The target is a Cyanovirin-N domain-containing protein.

Target sequence: MSFAASAQNIWLEDGHILVASVQDREGNWQESRIDLDEFIGNEDGWFMWDGVNFSHSANGIQLDGTHLTAELPMRDGGYRERQGIELNDRISNIDGQLVFN

Starting minibinder sequence: SPEEEARRARRVIEELREVFRRALEESGAEGELRRAVLRLIILLKTLAFYHPGVSLREARAYLRRHAPRFEAPLREVSGEAYELFRRFLEED

Folding the sequences together gives this model.
């Protein structure tokens, strides 16, 4: 289940740790963290699910709601214009914890 | 123009995504098979909506690099959807 509908105070710590306050099954707010560098990478200047360490080479990392953007390096050199990835597509809130699915 | 190419790429990718979504739903697939096909659908969504300026050629090249992990699950869900995906990947 996507996390956005049951989340607030969503932000990035150190450019790669997603932090949010999310509701558990009882409706209580729990602060949860998940390291996006464990499952988001860079493919030729595009964000890639099931990759790693996107933040290691990213410029201008921004989070707008649940939408992560940055400039990422291309295989042939240089940086691609700002690209994005929607965290709500693969991150869920399970009983007050952010999980990758 | 580059803008027209990007709009065309988005339309084509969205058509593929809808075909795969419908095939998955009609198949009744569950568990890891369902999740594997959903991951392809999400990849197509990412290319269509979050990678501004991507051309059809670039999208096809990206999908070719990732295709092997999706081909068997897609084929199990729908042979017709699998053949459409293969034809798309083989175009220049």
């Amino acid at each position: 289940m996507s996390f956005a509908a049951s989340a607030q105070n969503i932000w990035l710590e150190d450019g790669h740790i997603l932090v949010a306050s999310v509701q558990d099954r009882e409706g209580n707010w729990q602060e949860s963290r998940i390291d996006l560098d464990e499952f988001i990478g860079n493919e030729d200047g595009w964000f890639m699910w099931d990759g790693v360490n996107f933040s290691h080479s990213a410029n201008g990392i921004q989070l707008d709601g649940t939408h992560l953007t940055a400039e990422l390096p291309m295989r042939d050199g240089g940086y691609r214009e700002r690209q994005g990835i929607e965290l709500n597509d693969r991150i869920s809130n399970i009983d007050g914890q952010l999980v990758f699915n | 123009s580059p803008e027209e190419e990007a709009r065309r790429a988005r339309r084509v990718i969205e058509e593929l995504r809808e075909v795969f979504r419908r095939a998955l739903e009609e198949s009744g697939a569950e568990g890891e098979l369902r999740r594997a096909v959903l991951r392809l659908i999400i990849l197509l969504k990412t290319l269509a909506f979050y990678h501004p300026g991507v051309s059809l050629r670039e999208a096809r090249a990206y999908l070719r690099r990732h295709a092997p992990r999706f081909e068997a699950p897609l084929r199990e869900v729908s042979g017709e959807a699998y053949e459409l995906f293969r034809r798309f990947l083989e175009e220049d």

All structures and binding effects described here were computed rather than measured, so however reasonable they look, they remain predictions.

## Candidate 1: Y62->R

Swapping Y62->R in the binder's third helix had a negative predicted effect. The tyrosine had rested against target E43 and W46, whereas the arginine variant could not be placed reliably on the target. Arginine might seem a natural partner for E43, but losing an aromatic ring beside W46 probably cost more than the charge could return. The starting design remained the baseline.

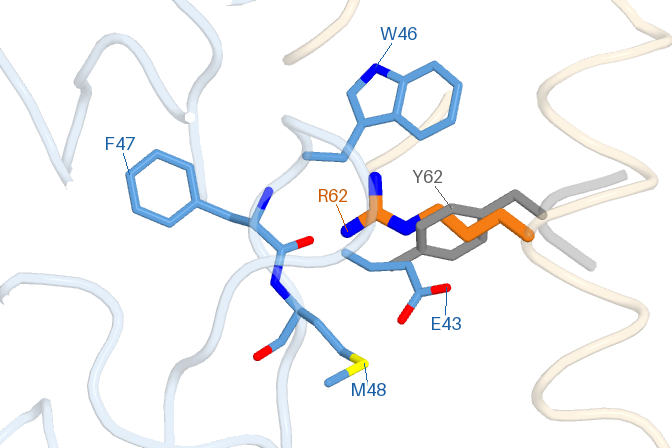
Y62->R laid onto the earlier design's pose, with the old side chain in gray, the new one in orange and target E43, W46, F47 and M48 in blue. Dashes in these pictures mark polar contacts in a single prediction; the text goes by what most predictions agree on, which may be fewer bonds.

## Candidate 2: T46->Q

With T46->Q in helix 2, the binder was predicted to bind more tightly. Threonine had only grazed target W49 and G84. Glutamine made a hydrogen bond to the backbone of G84 and lay against target I85, which suggests that its extra length brought a polar group within reach of the strand. This candidate became the baseline.

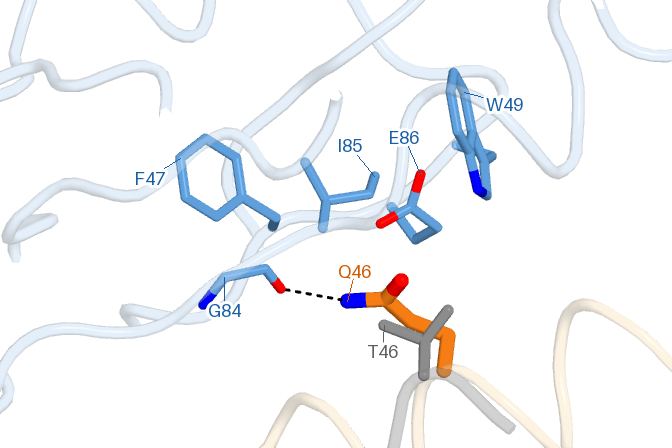
T46->Q beside target F47, W49, G84, I85 and E86.

## Candidate 3: Q46->H

Q46->H was expected to reduce affinity sharply. The glutamine had engaged the target's G84 backbone and I85, and with histidine no dependable bound arrangement emerged. Histidine can also form hydrogen bonds, but its rigid ring may not present them at the distance and angle that a flexible amide can. The baseline kept Q46.

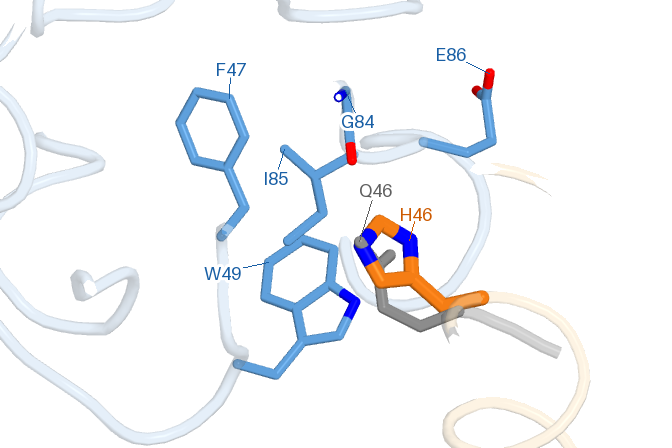
Q46->H laid onto the earlier design's pose, near target F47, W49, G84 and I85.

## Candidate 4: Y62->F

The predicted effect of Y62->F was positive. In the baseline, this helix 3 tyrosine leaned on target E43, and phenylalanine kept that contact while adding target M48. Removing the hydroxyl while retaining the ring plausibly made a better neighbor for the nonpolar methionine, a reading that also fits the poorer result with arginine. F62 was carried forward alongside Q46.

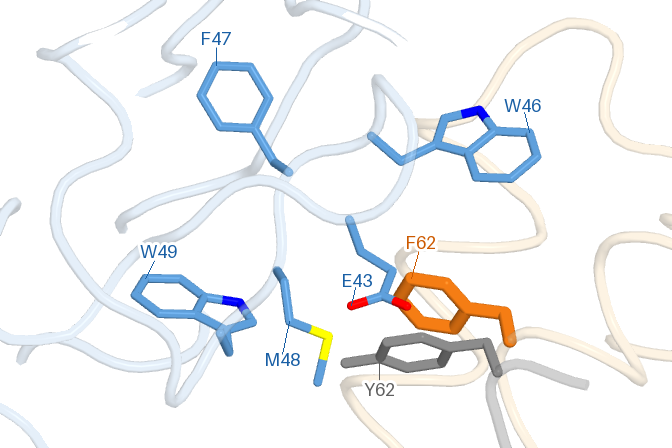
Y62->F among target E43, W46, F47, M48 and W49.

## Candidate 5: H66->E

The candidate carrying H66->E in helix 3 was predicted to bind more weakly and was set aside. Histidine had sat against target M48, which glutamate hardly reached. Binder R69 picked up a contact with target D50, but that did not compensate. A carboxylate may be unwelcome beside a methionine, particularly on a target surface that also carries the acidic E43 and D50.

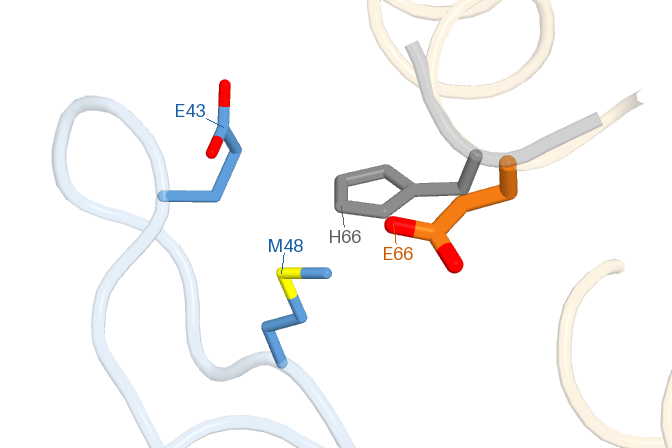
H66->E with target E43 and M48.

## Candidate 6: R65->H

R65->H, also in helix 3, had a negative predicted effect. Arginine had lain along target E43 and formed a salt bridge with it, while histidine made only glancing contact. Being shorter and mostly uncharged at neutral pH, histidine probably lacked both the reach and the charge for that pairing. R65 stayed.

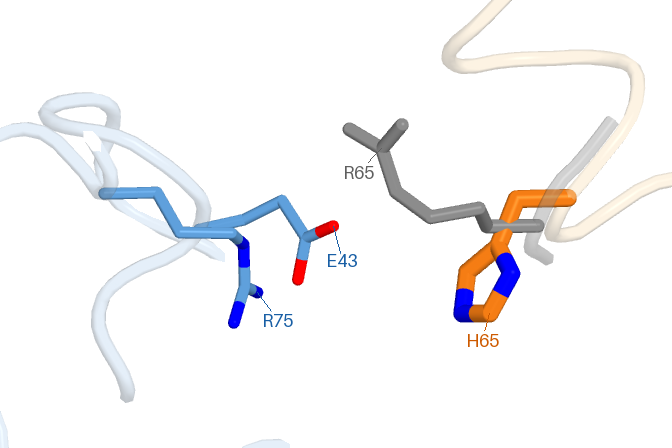
R65->H with target E43 and R75.

## Candidate 7: H51->N

H51->N, in the loop between helices 2 and 3, was expected to enhance affinity. Histidine had touched target W46 and hydrogen-bonded to the backbone of target F47. The smaller asparagine retained only the W46 contact, so these contacts do not explain the gain. N51 joined Q46 and F62 in the baseline.

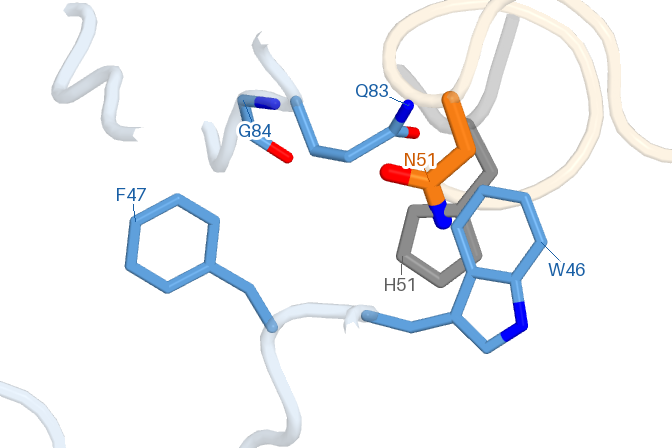
H51->N near target W46, F47, Q83 and G84.

## Candidate 8: K45->N

After K45->N in helix 2, the binder was predicted to bind much more weakly. Lysine had pressed against target D89 and formed a salt bridge with it, and the asparagine variant gave no trustworthy model of the complex. A short, neutral amide cannot replace a long, positive side chain in an ion pair, so this bridge was likely an important anchor. The swap was dropped.

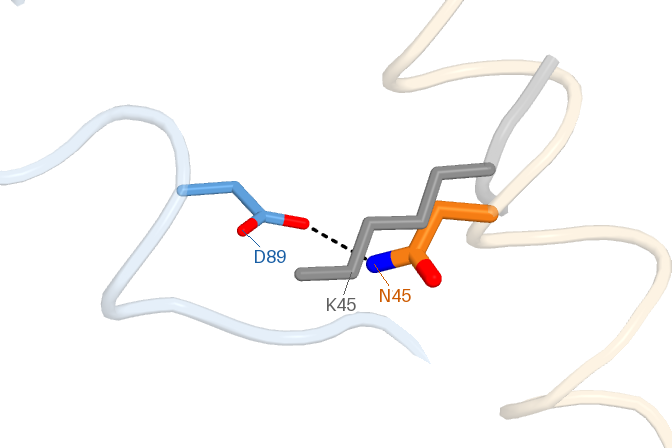
K45->N opposite target D89.

## Candidate 9: I42->K

The predicted effect of I42->K was strongly negative, leaving the baseline unchanged. From helix 2, isoleucine had nestled against target D89 and R90. Lysine still touched D89 and even added a hydrogen bond to its backbone, but lost R90. A branched hydrocarbon can cover the nonpolar parts of charged residues, and lysine presumably gave up that fit while bringing a positive charge toward the arginine.

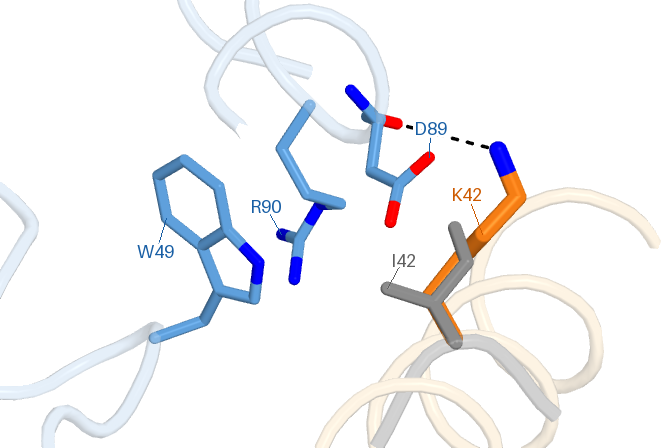
I42->K beside target W49, D89 and R90.

## Candidate 10: Q46->D

Q46->D was expected to reduce affinity greatly and was not kept. In this baseline, the glutamine still lay against target I85, but its hydrogen bond now went to the backbone of target F47. With aspartate, the binder's placement became uncertain. The shorter side chain cannot ordinarily donate a hydrogen bond, and shielding its charge from water may have added a further cost.

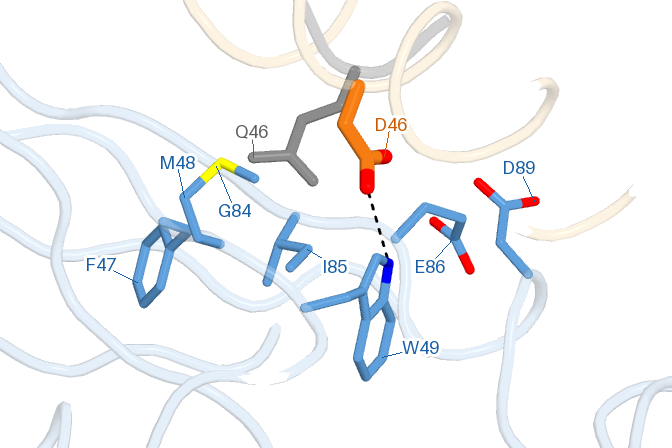
Q46->D amid target F47, M48, W49, G84, I85, E86 and D89.

## Candidate 11: R65->K

R65->K left predicted affinity essentially unchanged. Lysine reproduced both the packing and the salt bridge with target E43, and like arginine it sat close to the positive charge of target R75. Taken with the histidine result, this suggests that the position needed a long, positive side chain and that either would serve. With nothing gained, the baseline retained R65.

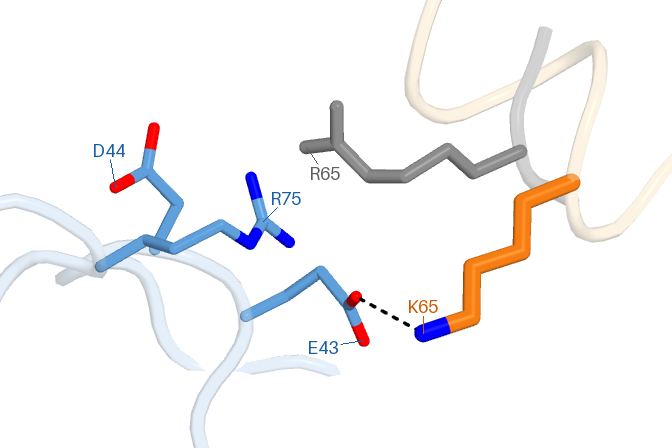
R65->K near target E43, D44 and R75.

## Candidate 12: R39->E

Reversing a helix 2 charge with R39->E gave a candidate predicted to bind more weakly. The binder's arginine had rested on target R90 despite their like charges, and had hydrogen-bonded to the backbone of target N101. Glutamate kept the R90 contact and formed a salt bridge there, but it lost the N101 bond and came near the negative target D50. Those costs apparently outweighed the new ion pair, and R39 was retained.

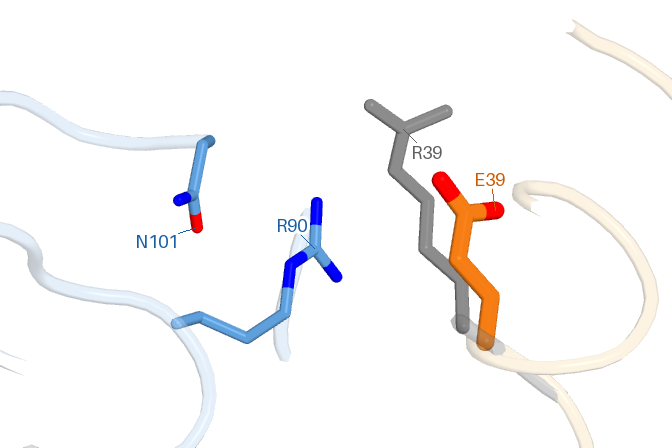
R39->E with target R90 and N101.

## Candidate 13: Y50->L

For Y50->L, at the end of helix 2, the predicted effect was negative. Tyrosine had spread across target H67, G84 and E86, with a hydrogen bond between its own backbone and that of G84. Leucine contacted target H67, I85 and E86, and binder N51 gained target Q83, but both G84 interactions disappeared. The ring may have helped position the main chain for that bond. Y50 remained in the baseline.

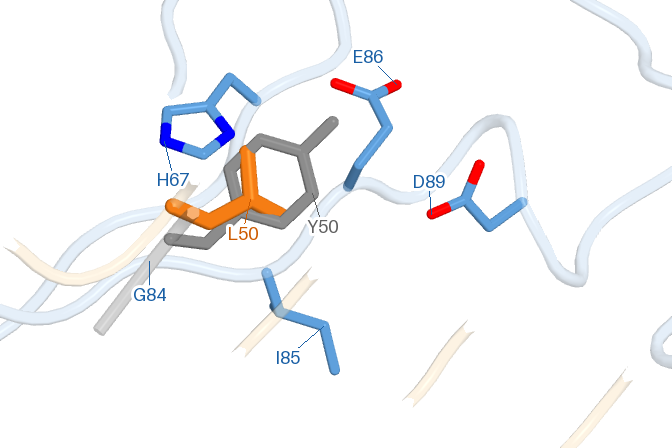
Y50->L against target H67, G84, I85 and E86.

## Candidate 14: Q46->M

Q46->M was expected to reduce affinity, so glutamine stayed. Methionine fitted against target F47 and I85, while binder L43 gained a contact with target M48 and binder N51 one with target Q83. What went missing was glutamine's hydrogen bond to the F47 backbone. Since the two side chains have similar reach, that bond seems to have been worth more than the added packing.

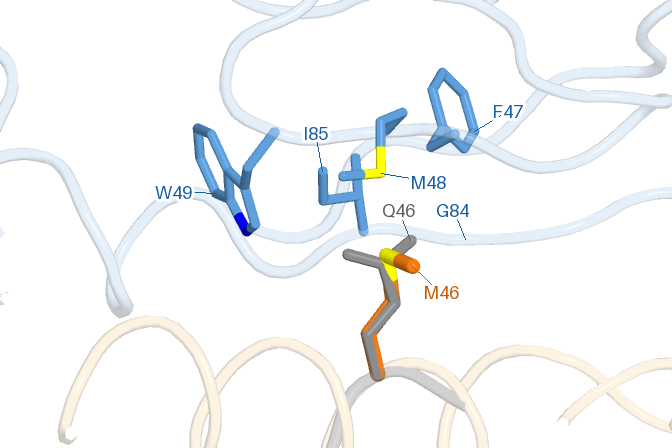
Q46->M among target F47, M48, W49, G84 and I85.

## Candidate 15: H66->S

With H66->S, the binder was predicted to bind more tightly. Histidine had contacted target M48, whereas serine had no persistent partner on the target, so the contacts offer no direct explanation. Perhaps a small, neutral residue eased crowding without introducing the charge that glutamate had brought. S66 was added to the baseline, which already held Q46, N51 and F62.

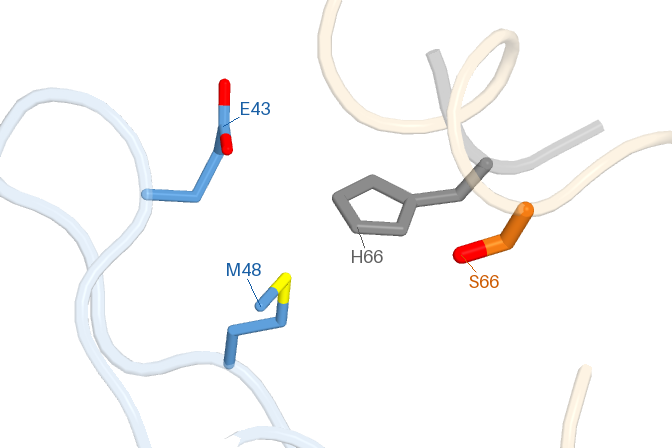
H66->S with target E43 and M48.

## Candidate 16: Y50->E

Y50->E had a negative predicted effect and was discarded. Glutamate preserved tyrosine's contacts with target H67 and G84, including the backbone bond to G84, and added a hydrogen bond to H67. However, packing against target E86 gave way to a close approach of two negative charges. Elsewhere, binder R69 gained packing against target D50, and binder P52 lost its packing against target Q83. Repulsion probably contributed, though the leucine result suggests that the broad ring mattered too.

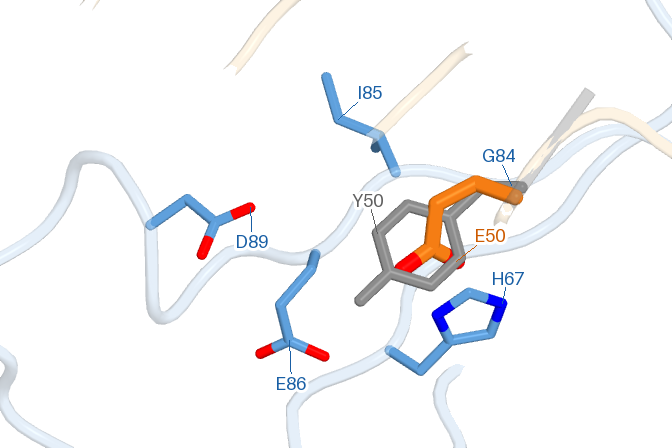
Y50->E beside target H67, G84, I85 and E86.

## Candidate 17: Q46->D

Repeated on the baseline containing S66, Q46->D was again expected to reduce affinity by a wide margin. Glutamine had still been bonded to the target's F47 backbone and in contact with I85, and aspartate once more yielded no reliable complex. The change in helix 3 had evidently not relaxed the demands on this position, and Q46 was kept.

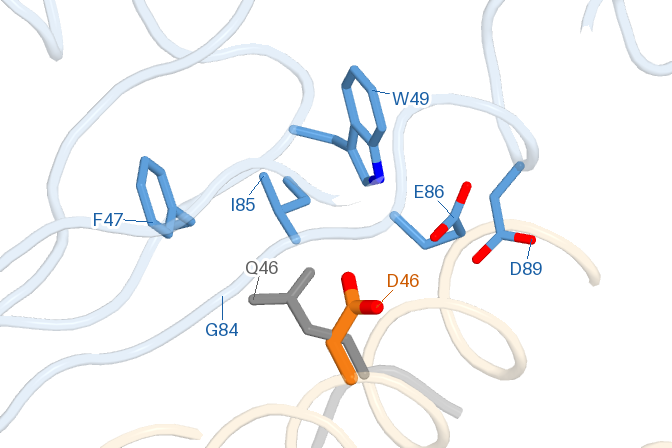
Q46->D near target F47, W49, G84, I85, E86 and D89.

## Candidate 18: R69->F

The R69->F candidate was predicted to bind more weakly. Arginine had extended from helix 3 to form a salt bridge with target D50, while phenylalanine found no lasting contact. The backbone hydrogen bond between binder P52 and target Q83 was also lost. A nonpolar ring likely had little to offer opposite an aspartate, and the baseline stood.

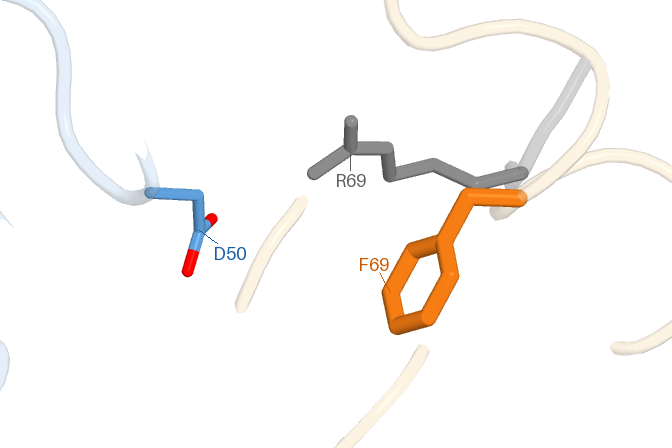
R69->F opposite target D50.

## Candidate 19: R35->Y

In helix 2, the predicted effect of R35->Y was negative. Both side chains rested against target M1, so the local contacts do not account for the difference. Binder P52 again lost its backbone hydrogen bond with target Q83, which could reflect a small shift in how the binder sat. The swap was not adopted.

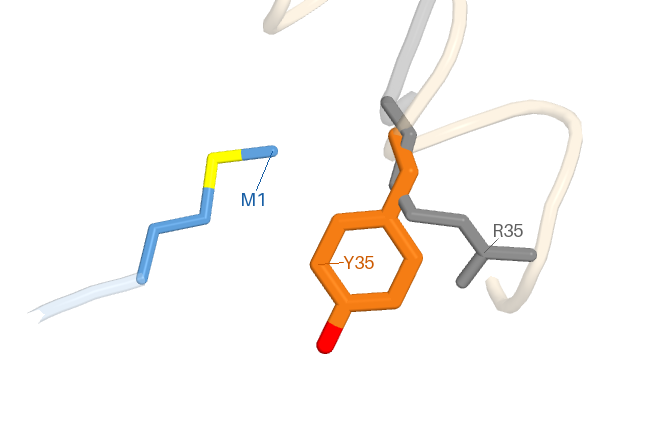
R35->Y next to target M1.

## The resulting design

The best design overall was candidate 15, carrying T46->Q/H51->N/Y62->F/H66->S. It was predicted to bind far more tightly than the start, and its interface was modelled with confidence.

Final sequence: SPEEEARRARRVIEELREVFRRALEESGAEGELRRAVLRLIILLKQLAFYNPGVSLREARAFLRRSAPRFEAPLREVSGEAYELFRRFLEED

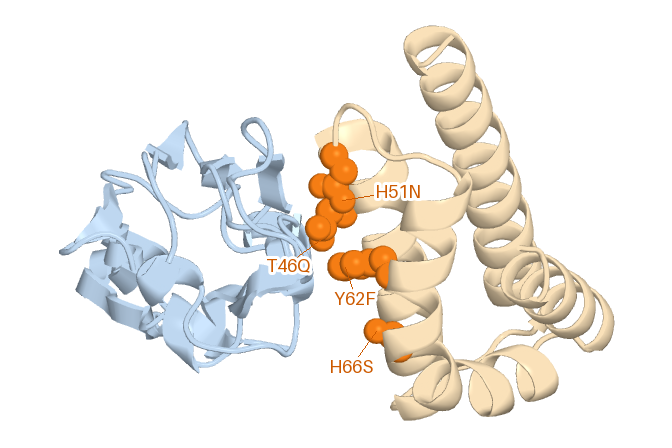
The whole final complex, with the target in pale blue, the binder in pale orange and the side chains from T46->Q/H51->N/Y62->F/H66->S as orange spheres.

Against this target, the predictions favor a binder that combines hydrogen bonds to the strand backbones with aromatic packing. Binder position 46 did best with glutamine, whose long, neutral side chain reached the target's F47 backbone and I85. Tyrosine was preferred at 50, across target H67, G84 and E86, and phenylalanine at 62, against target E43, W46 and M48. Smaller polar residues did better than histidine at 51 (asparagine) and 66 (serine), for reasons that stayed unclear.

Around these positions, the predictions favor long, positive side chains facing the target's acids: binder K45 at D89, R65 or K65 at E43, and R69 at D50. Beside target R90, they favor the nonpolar binder I42, along with R39 and its bond to the target's N101 backbone. Binder R35 was also preferred to tyrosine at target M1. Binder P52, V54 and E58 made further contacts around target Q83, W46 and R80, but were never varied.

The swaps most worth avoiding, judging by the predicted losses, are histidine or aspartate at binder position 46, asparagine at 45 and lysine at 42. New acidic residues fared poorly wherever they were tried (39, 46, 50 and 66), even when they gained a salt bridge or a hydrogen bond.